# Swapping side chains on a minibinder for a response regulator

The target is a response regulator from Actinomycetes, or possibly one domain of it.

Target sequence: MAATVLVVEDEKEIRELLRRYLERAGYAVVTTASGAEAVRLLGERAVDLTLLDLGLPDVDGDEVLREARERGAVPVVVLTARSTVEDRIHGLRLGADDYVAKPFSPTEVVLRVGAVLQRARGTAADAAQVSSYGGGRLRIDETRHW

Starting binder: SRRRRRRRALREIREELEEEAEEAIKKAKNAEEALELMEKEMNKMQRKFFEKFPKDDDSDEATSEFYGVMLDIIEQIERFKKRRDDDDDD

Co-folded model of the target and the binder:
């Protein structure tokens, strides 16, 4: 049974590229250019992970992130055009499980989606063992892609 | 201008990736393998492109343009391998 990834991205080329790579990796993919639609989809469908661009034209991407976290603890990977440490910390403080700076490698995005999904599944299985480990997300290590 | 230089670089990158895609199509057994062969080259071109043309603050134009090129190459490979697979199913 394929995990469903919701891609929220207003740039057509980025949205389609992500869809193609995620589908090749075996995911079911739902895409939208609209933050308002993303919130609706999160309420209507079983979404296993949201890949979210915070720079949405219609709503504050922070609202979509909060809805994903509140409605079922759907893991969120944030896409960001800003690559500063402050930008990364901002996304993680809002509850994102990971971030990806633009420009990104689509292959890296797929790997990060998989890792986040695996952590969410593992966390559910052994939550008592690892519940405090997330505290380290305050400091981001950008070199972890080898 | 910077935009003009960027578009020239994108045309050169597209041409190079198209040639690499033709080689990958010849070597690979299916579209998935061909795309795997291309990923290293695509990542290299992406890195070189954005080192020379950093993104603007609130504009994803350079990013969208480059990913448009990547999408075109991916579609090229998928079309050729799909057609070849159909022919080989005799």

All structures and binding effects here are predicted by computer, and none is measured in a laboratory.

## Round 1: T63F and S64A

Both swaps lie in the binder's third helix, where T63 rests against target I14 and S64 hydrogen-bonds to target E11. Incorporating T63F and S64A is predicted to boost affinity, and this variant becomes the parent, the design that is edited next and used for comparison.

F63 reaches target K102 and P103, while A64 only grazes E11 and E13. Covering the proline and the lysine's hydrocarbon stem with a ring may outweigh the lost hydrogen bond, but neither swap is tested alone.

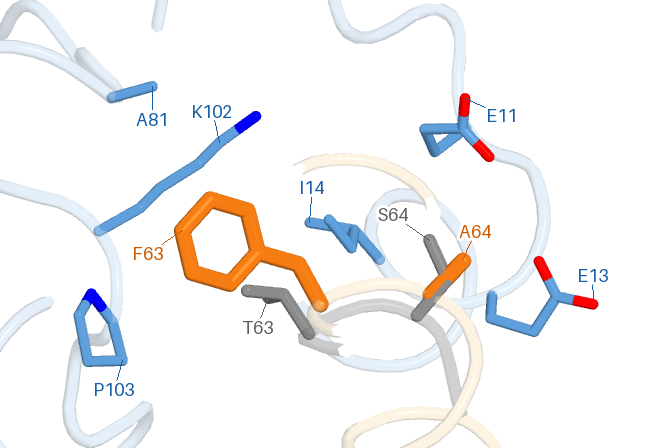
T63F and S64A near target E11, I14, K102 and P103, with old side chains gray, new ones orange and target residues blue. Only one of the repeated predictions is pictured each time, with dashes for its possible hydrogen bonds; the discussion ignores those that don't recur across predictions.

## Round 2: E32G and F63E

Binder E32, in the second helix, forms a salt bridge with target R24, and F63 lies against the target's K102–P103 loop. With E32G and F63E, the binder is expected to hold the target far less firmly. The parent stays.

No reliable binding arrangement emerges. Glycine removes a charge partner and tends to loosen helices, while glutamate replaces a greasy ring with a charge near the target's acidic residues. Either could be costly.

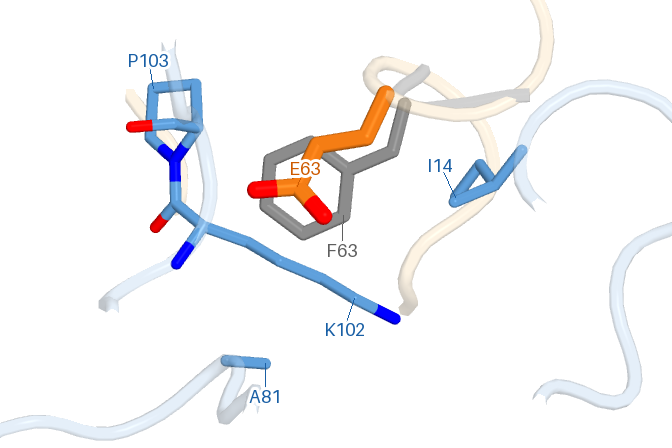
F63E beside target I14, A81, K102 and P103, with the variant overlaid on the parent's pose.

## Round 3: K55M and I74V

From a binder loop, K55 hydrogen-bonds to the target backbone at A81 and K102. I74, in the third helix, touches target Y21. Against the parent, the K55M and I74V variant loses heavily on predicted affinity and is dropped.

Its position on the target is uncertain. Methionine cannot donate lysine's side-chain hydrogen bonds, and the shorter valine may fall short of the tyrosine, but their effects cannot be separated.

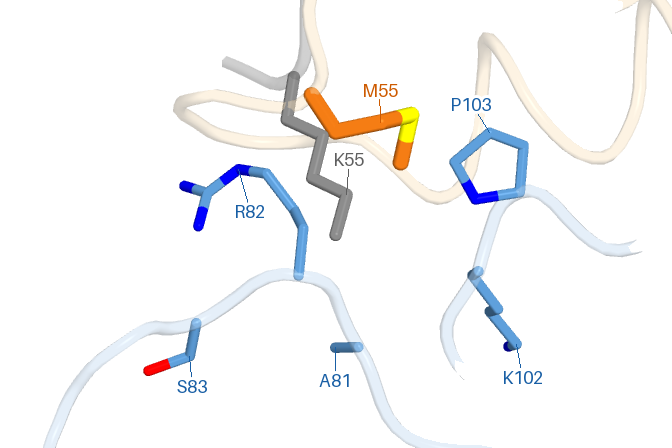
K55M with target A81, R82, S83, K102 and P103.

## Round 4: G68K

G68, in the binder's third helix, makes only glancing contact with target E13. The computed verdict on G68K is strongly detrimental, so glycine stays.

K68 and binder L71 now both lie against E13, while binder E75 loses its close packing with target R20. These changes do not explain so large a loss. Lysine near glutamate looks attractive, yet no salt bridge appears between them.

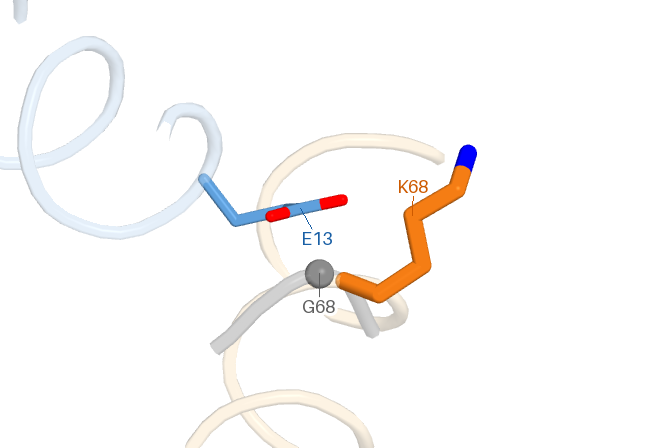
G68K next to target E13.

## Round 5: M70W

M70, also in the binder's third helix, contacts target P106. M70W greatly strengthens predicted binding, and the variant becomes the parent.

W70 covers both L17 and P106 of the target and hydrogen-bonds to Y21. Tryptophan offers a broad nonpolar face plus a ring NH, which probably suits a greasy patch with a tyrosine hydroxyl at its edge. This single swap can take the credit.

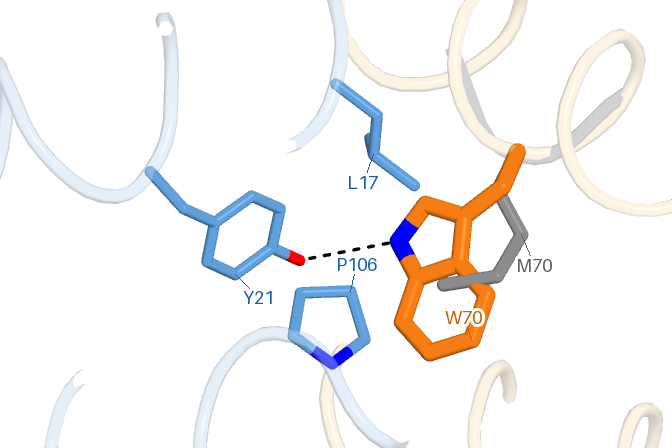
M70W among target L17, Y21 and P106.

## Round 6: W70Q

This swap puts glutamine in place of the tryptophan that spans target L17, P106 and Y21. If W70Q is tested, it should come out behind the parent, which keeps W70.

Q70 scarcely reaches L17 and P106 and makes no hydrogen bond to Y21. Binder E39 gains packing against target T107, without making up the difference. Taken together, the residues tried at position 70 suggest that a large nonpolar surface matters more than polar groups alone.

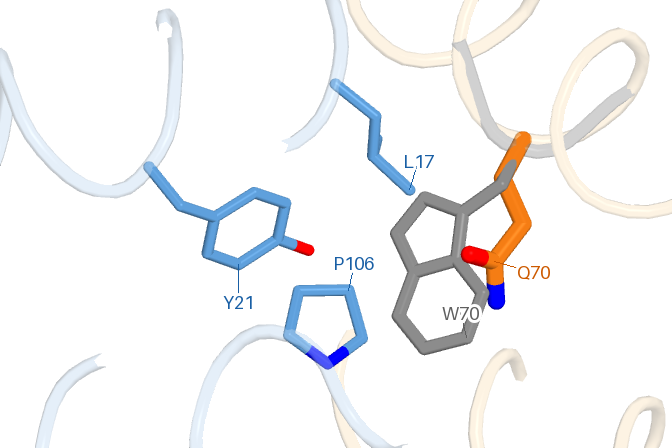
W70Q with target L17, Y21 and P106.

## Round 7: Q46R and F50L

In the binder's second helix, Q46 and F50 both touch target P103, and Q46 hydrogen-bonds to the backbone of F104. Incorporating Q46R and F50L is predicted to reduce affinity sharply, and neither is kept.

R46 leans on F104 without the hydrogen bond, L50 still meets P103, and binder F63 loses target A81. Glutamine's amide may fit this backbone better than arginine does, though the smaller side chain at 50 could also contribute.

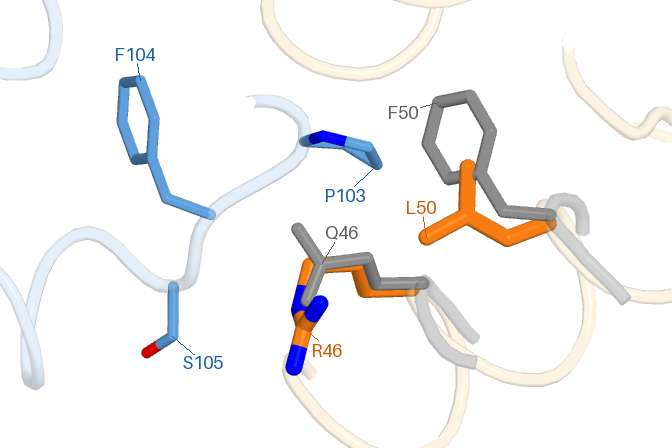
Q46R and F50L beside target P103, F104 and S105.

## Round 8: E75L

Binder E75, in the third helix, lies along target R20 and forms a salt bridge with it. With E75L, the modelled binder holds the target about as firmly as before. The parent is unchanged.

L75 keeps the contact but gives up the charge pairing. Exposed salt bridges often contribute little because water competes for both partners, and leucine's contact with the arginine stem may be a fair exchange.

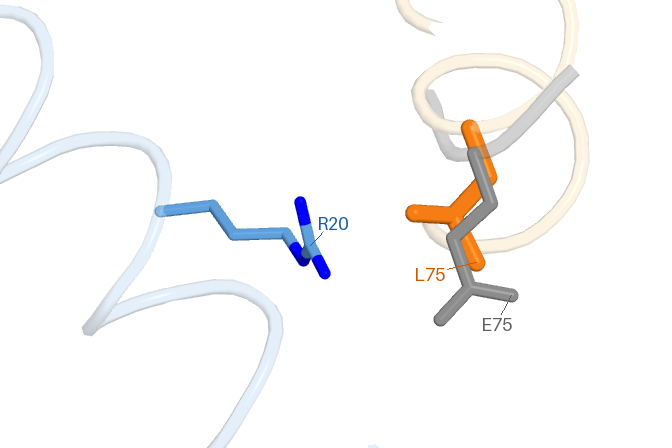
E75L alongside target R20.

## Round 9: E39M and A64G

E39, in the binder's second helix, hydrogen-bonds to target Y21 and T107. Binder A64 just brushes target E11 and E13. Against the parent, the E39M and A64G variant loses by a wide margin on computed affinity and is set aside.

M39 touches the same residues but hydrogen-bonds to neither, and G64 remains as peripheral as alanine. The two target hydroxyls probably prefer a strong acceptor, although glycine may also destabilize the helix.

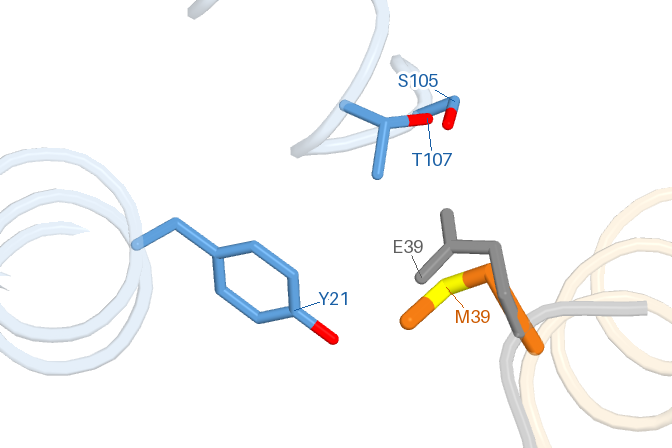
E39M near target Y21, S105 and T107.

## Round 10: E39S and I74V

Both binder positions face target Y21: E39 hydrogen-bonds to it and to T107, and I74 sits against it. The predicted verdict on E39S with I74V is severely detrimental, so the parent stands.

The complex cannot be modelled with confidence. Both side chains get shorter, so a plausible reading is that they no longer reach their partners. How much each contributes is unknown.

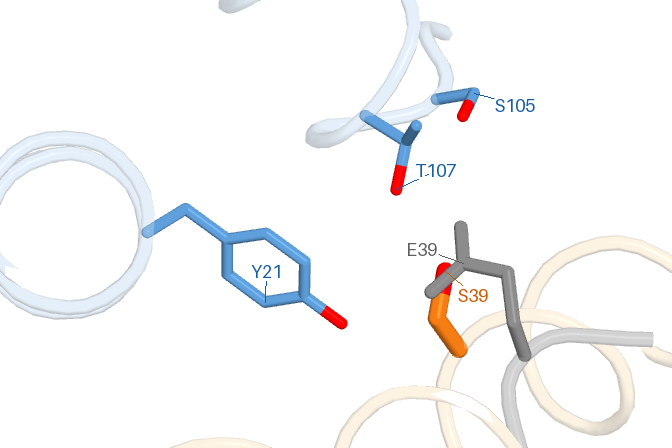
E39S with target Y21, S105 and T107, the variant superimposed on the parent's pose.

## Round 11: F63Y and Y67T

Binder F63 contacts target A81, K102 and P103. One helical turn along, Y67 contacts target I14, L17 and F104 and hydrogen-bonds to the F104 backbone. F63Y with Y67T greatly weakens predicted binding, and both are discarded.

Y63 takes over that hydrogen bond and touches I14, K102, P103 and F104. T67 meets E13, I14 and L17, and binder K55 settles against K102 and P103. These plentiful contacts do not account for the loss. Possible costs include burying the new hydroxyl at 63 and placing threonine, a poor helix former, at 67.

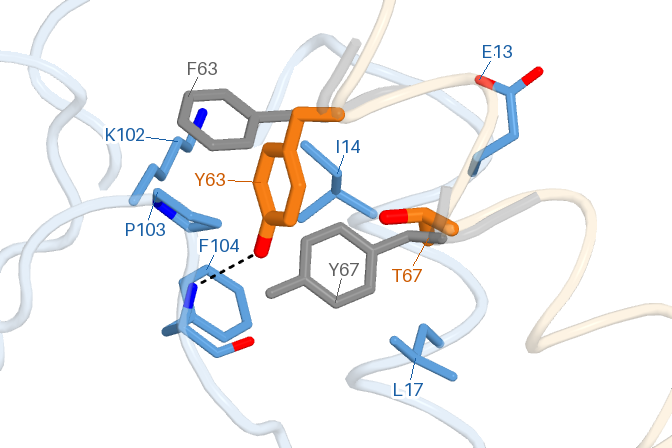
F63Y and Y67T among target I14, L17, K102, P103 and F104, with the old binder overlaid on the new pose.

## Round 12: K55M and W70Q

In the current parent, K55 hydrogen-bonds to target S83, and W70 engages target L17, Y21 and P106. If K55M with W70Q is tested, it should come out far behind the parent. Neither is carried forward.

M55 rests on K102 and P103, while Q70 only skims its former partners. Binder F63 trades target A81 for I14 and F104, both of which binder Y67 loses. W70Q alone is already unfavorable, and the larger drop here suggests an added cost from K55M.

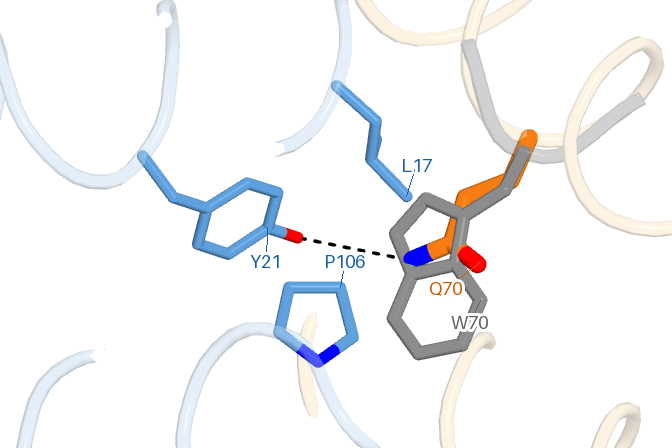
W70Q facing target L17, Y21 and P106.

## Round 13: E39L and F63W

Binder E39 bonds to target Y21 and T107, while F63 sits against target A81, K102 and P103. Incorporating E39L and F63W is expected to reduce affinity steeply, leaving the parent in place.

No dependable pose is found. Leucine cannot accept glutamate's hydrogen bonds, and tryptophan may be too bulky at 63 despite suiting 70. Either explanation remains possible.

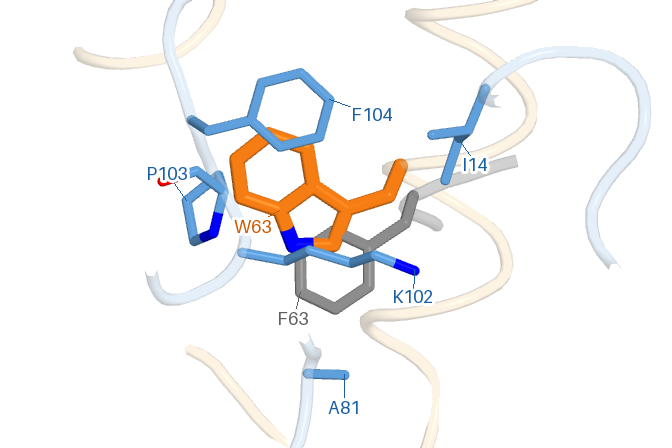
F63W near target I14, K102, P103 and F104, with the variant placed on the parent's pose.

## Round 14: E32D and Y67A

Binder E32 now makes only marginal contact with target R24. Y67 touches target I14, L17 and F104 and bonds to the F104 backbone. With E32D and Y67A, the binder is predicted to hold the target more firmly, and this variant becomes the parent.

D32 forms a salt bridge with R24, and A67 fits against E13 and I14. Binder E39 gains its own bridge to R24 and packing with Y21 and T107, but loses its hydrogen bond to T107. The binder's K55 and F63 release target S83 and A81, respectively.

A small, helix-friendly alanine may let the binder settle differently, bringing two acids to R24. The swaps share the result, but the tyrosine is evidently dispensable in this setting.

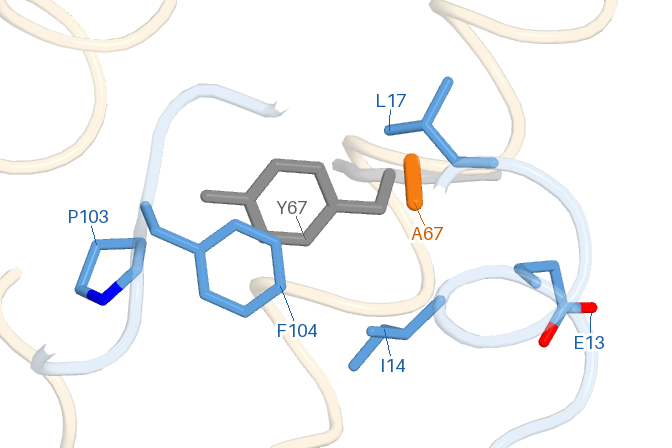
Y67A with target E13, I14, L17, P103 and F104.

## Round 15: E39P

Binder E39 now hydrogen-bonds to target Y21, pairs with R24 and touches T107. Against the parent, the E39P variant loses heavily on predicted affinity, so glutamate stays.

The model offers no trustworthy placement. Proline removes the carboxylate and also lacks the backbone NH that a helix needs, so the loss may reflect a distorted helix as well as missing contacts.

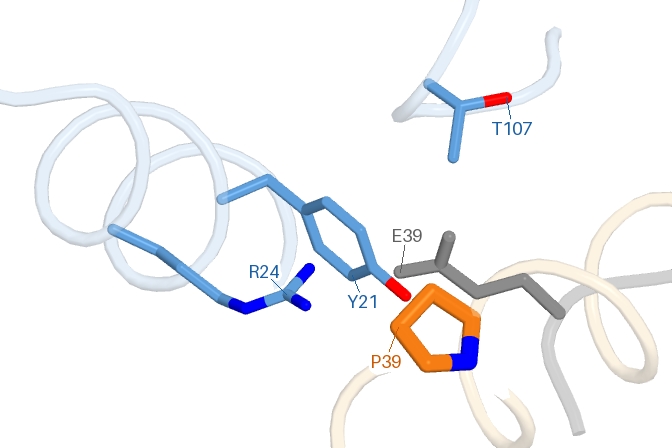
E39P near target Y21, R24 and T107, with the variant overlaid on the parent's pose.

## Round 16: Q46R and E75L

Binder Q46 hydrogen-bonds to the backbone of target F104, and E75 pairs with target R20. The computed verdict on Q46R with E75L is strongly detrimental, and the parent is retained.

The binding geometry is unresolved. Because E75L alone makes little difference on an earlier parent, Q46R is the likelier cause, although it is not tested by itself.

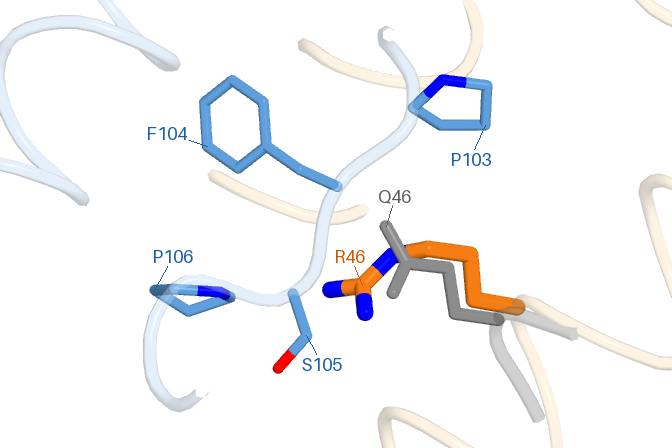
Q46R beside target P103, F104, S105 and P106, with the variant superimposed on the parent's pose.

## Round 17: Q46R and D60E

Binder Q46 again starts out bonded to the target F104 backbone. D60, in the third helix, touches target E11 and I14 and forms a salt bridge with K102, close to the like charges of E9, D10 and D53. Q46R with D60E greatly weakens predicted binding, so neither is adopted.

Here too, no credible pose results. A longer acid might push into the target's negative cluster, but every variant carrying Q46R fares poorly, so D60E's share is unclear.

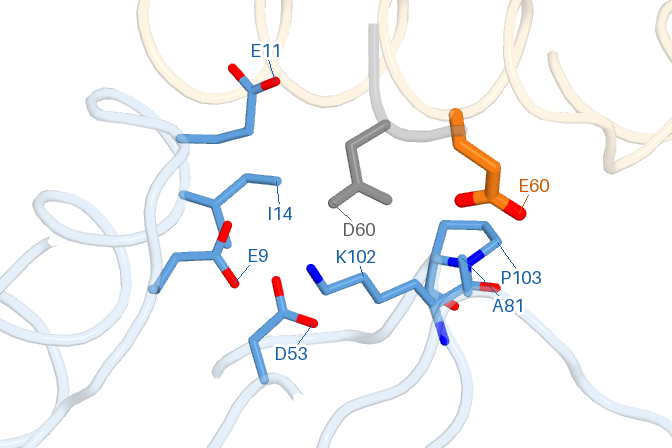
D60E among target E9, E11, D53 and K102, with the variant placed on the parent's pose.

## The resulting design

The best design overall comes from round 14 and carries E32D, T63F, S64A, Y67A and M70W. Its predicted binding is far better than that of the starting binder, and its interface is modelled with confidence.

Final binder: SRRRRRRRALREIREELEEEAEEAIKKAKNADEALELMEKEMNKMQRKFFEKFPKDDDSDEAFAEFAGVWLDIIEQIERFKKRRDDDDDD

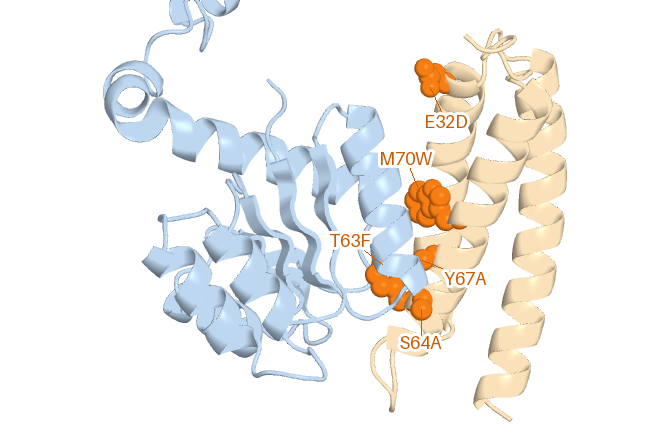
The whole final complex, with the target pale blue, the binder pale orange and side chains that differ from the start as orange spheres.

## What this target wants from a binder

The predictions favor aromatic cover for the target's nonpolar surface. The clearest case is binder W70, against target L17, Y21 and P106 with a hydrogen bond to Y21. Binder F63 covers target I14 and K102 through F104, with small alanines nearby at 64 and 67. Binder F50, L71 and I74 extend the packing to target P103, L17 and Y21, respectively.

Around this core, the favored design has acids at binder 32 and 39 facing target R24, with E39 also bonded to Y21. Q46 bonds to the target F104 backbone, and D60 pairs with target K102. Position 75 is more forgiving, with glutamate and leucine about equal against target R20.

Single swaps argue against proline at binder 39, lysine at 68 and glutamine at 70. Paired swaps give less direct grounds for avoiding arginine at 46, methionine at 55, valine at 74, other replacements for E39, and glutamate, tyrosine or tryptophan at 63.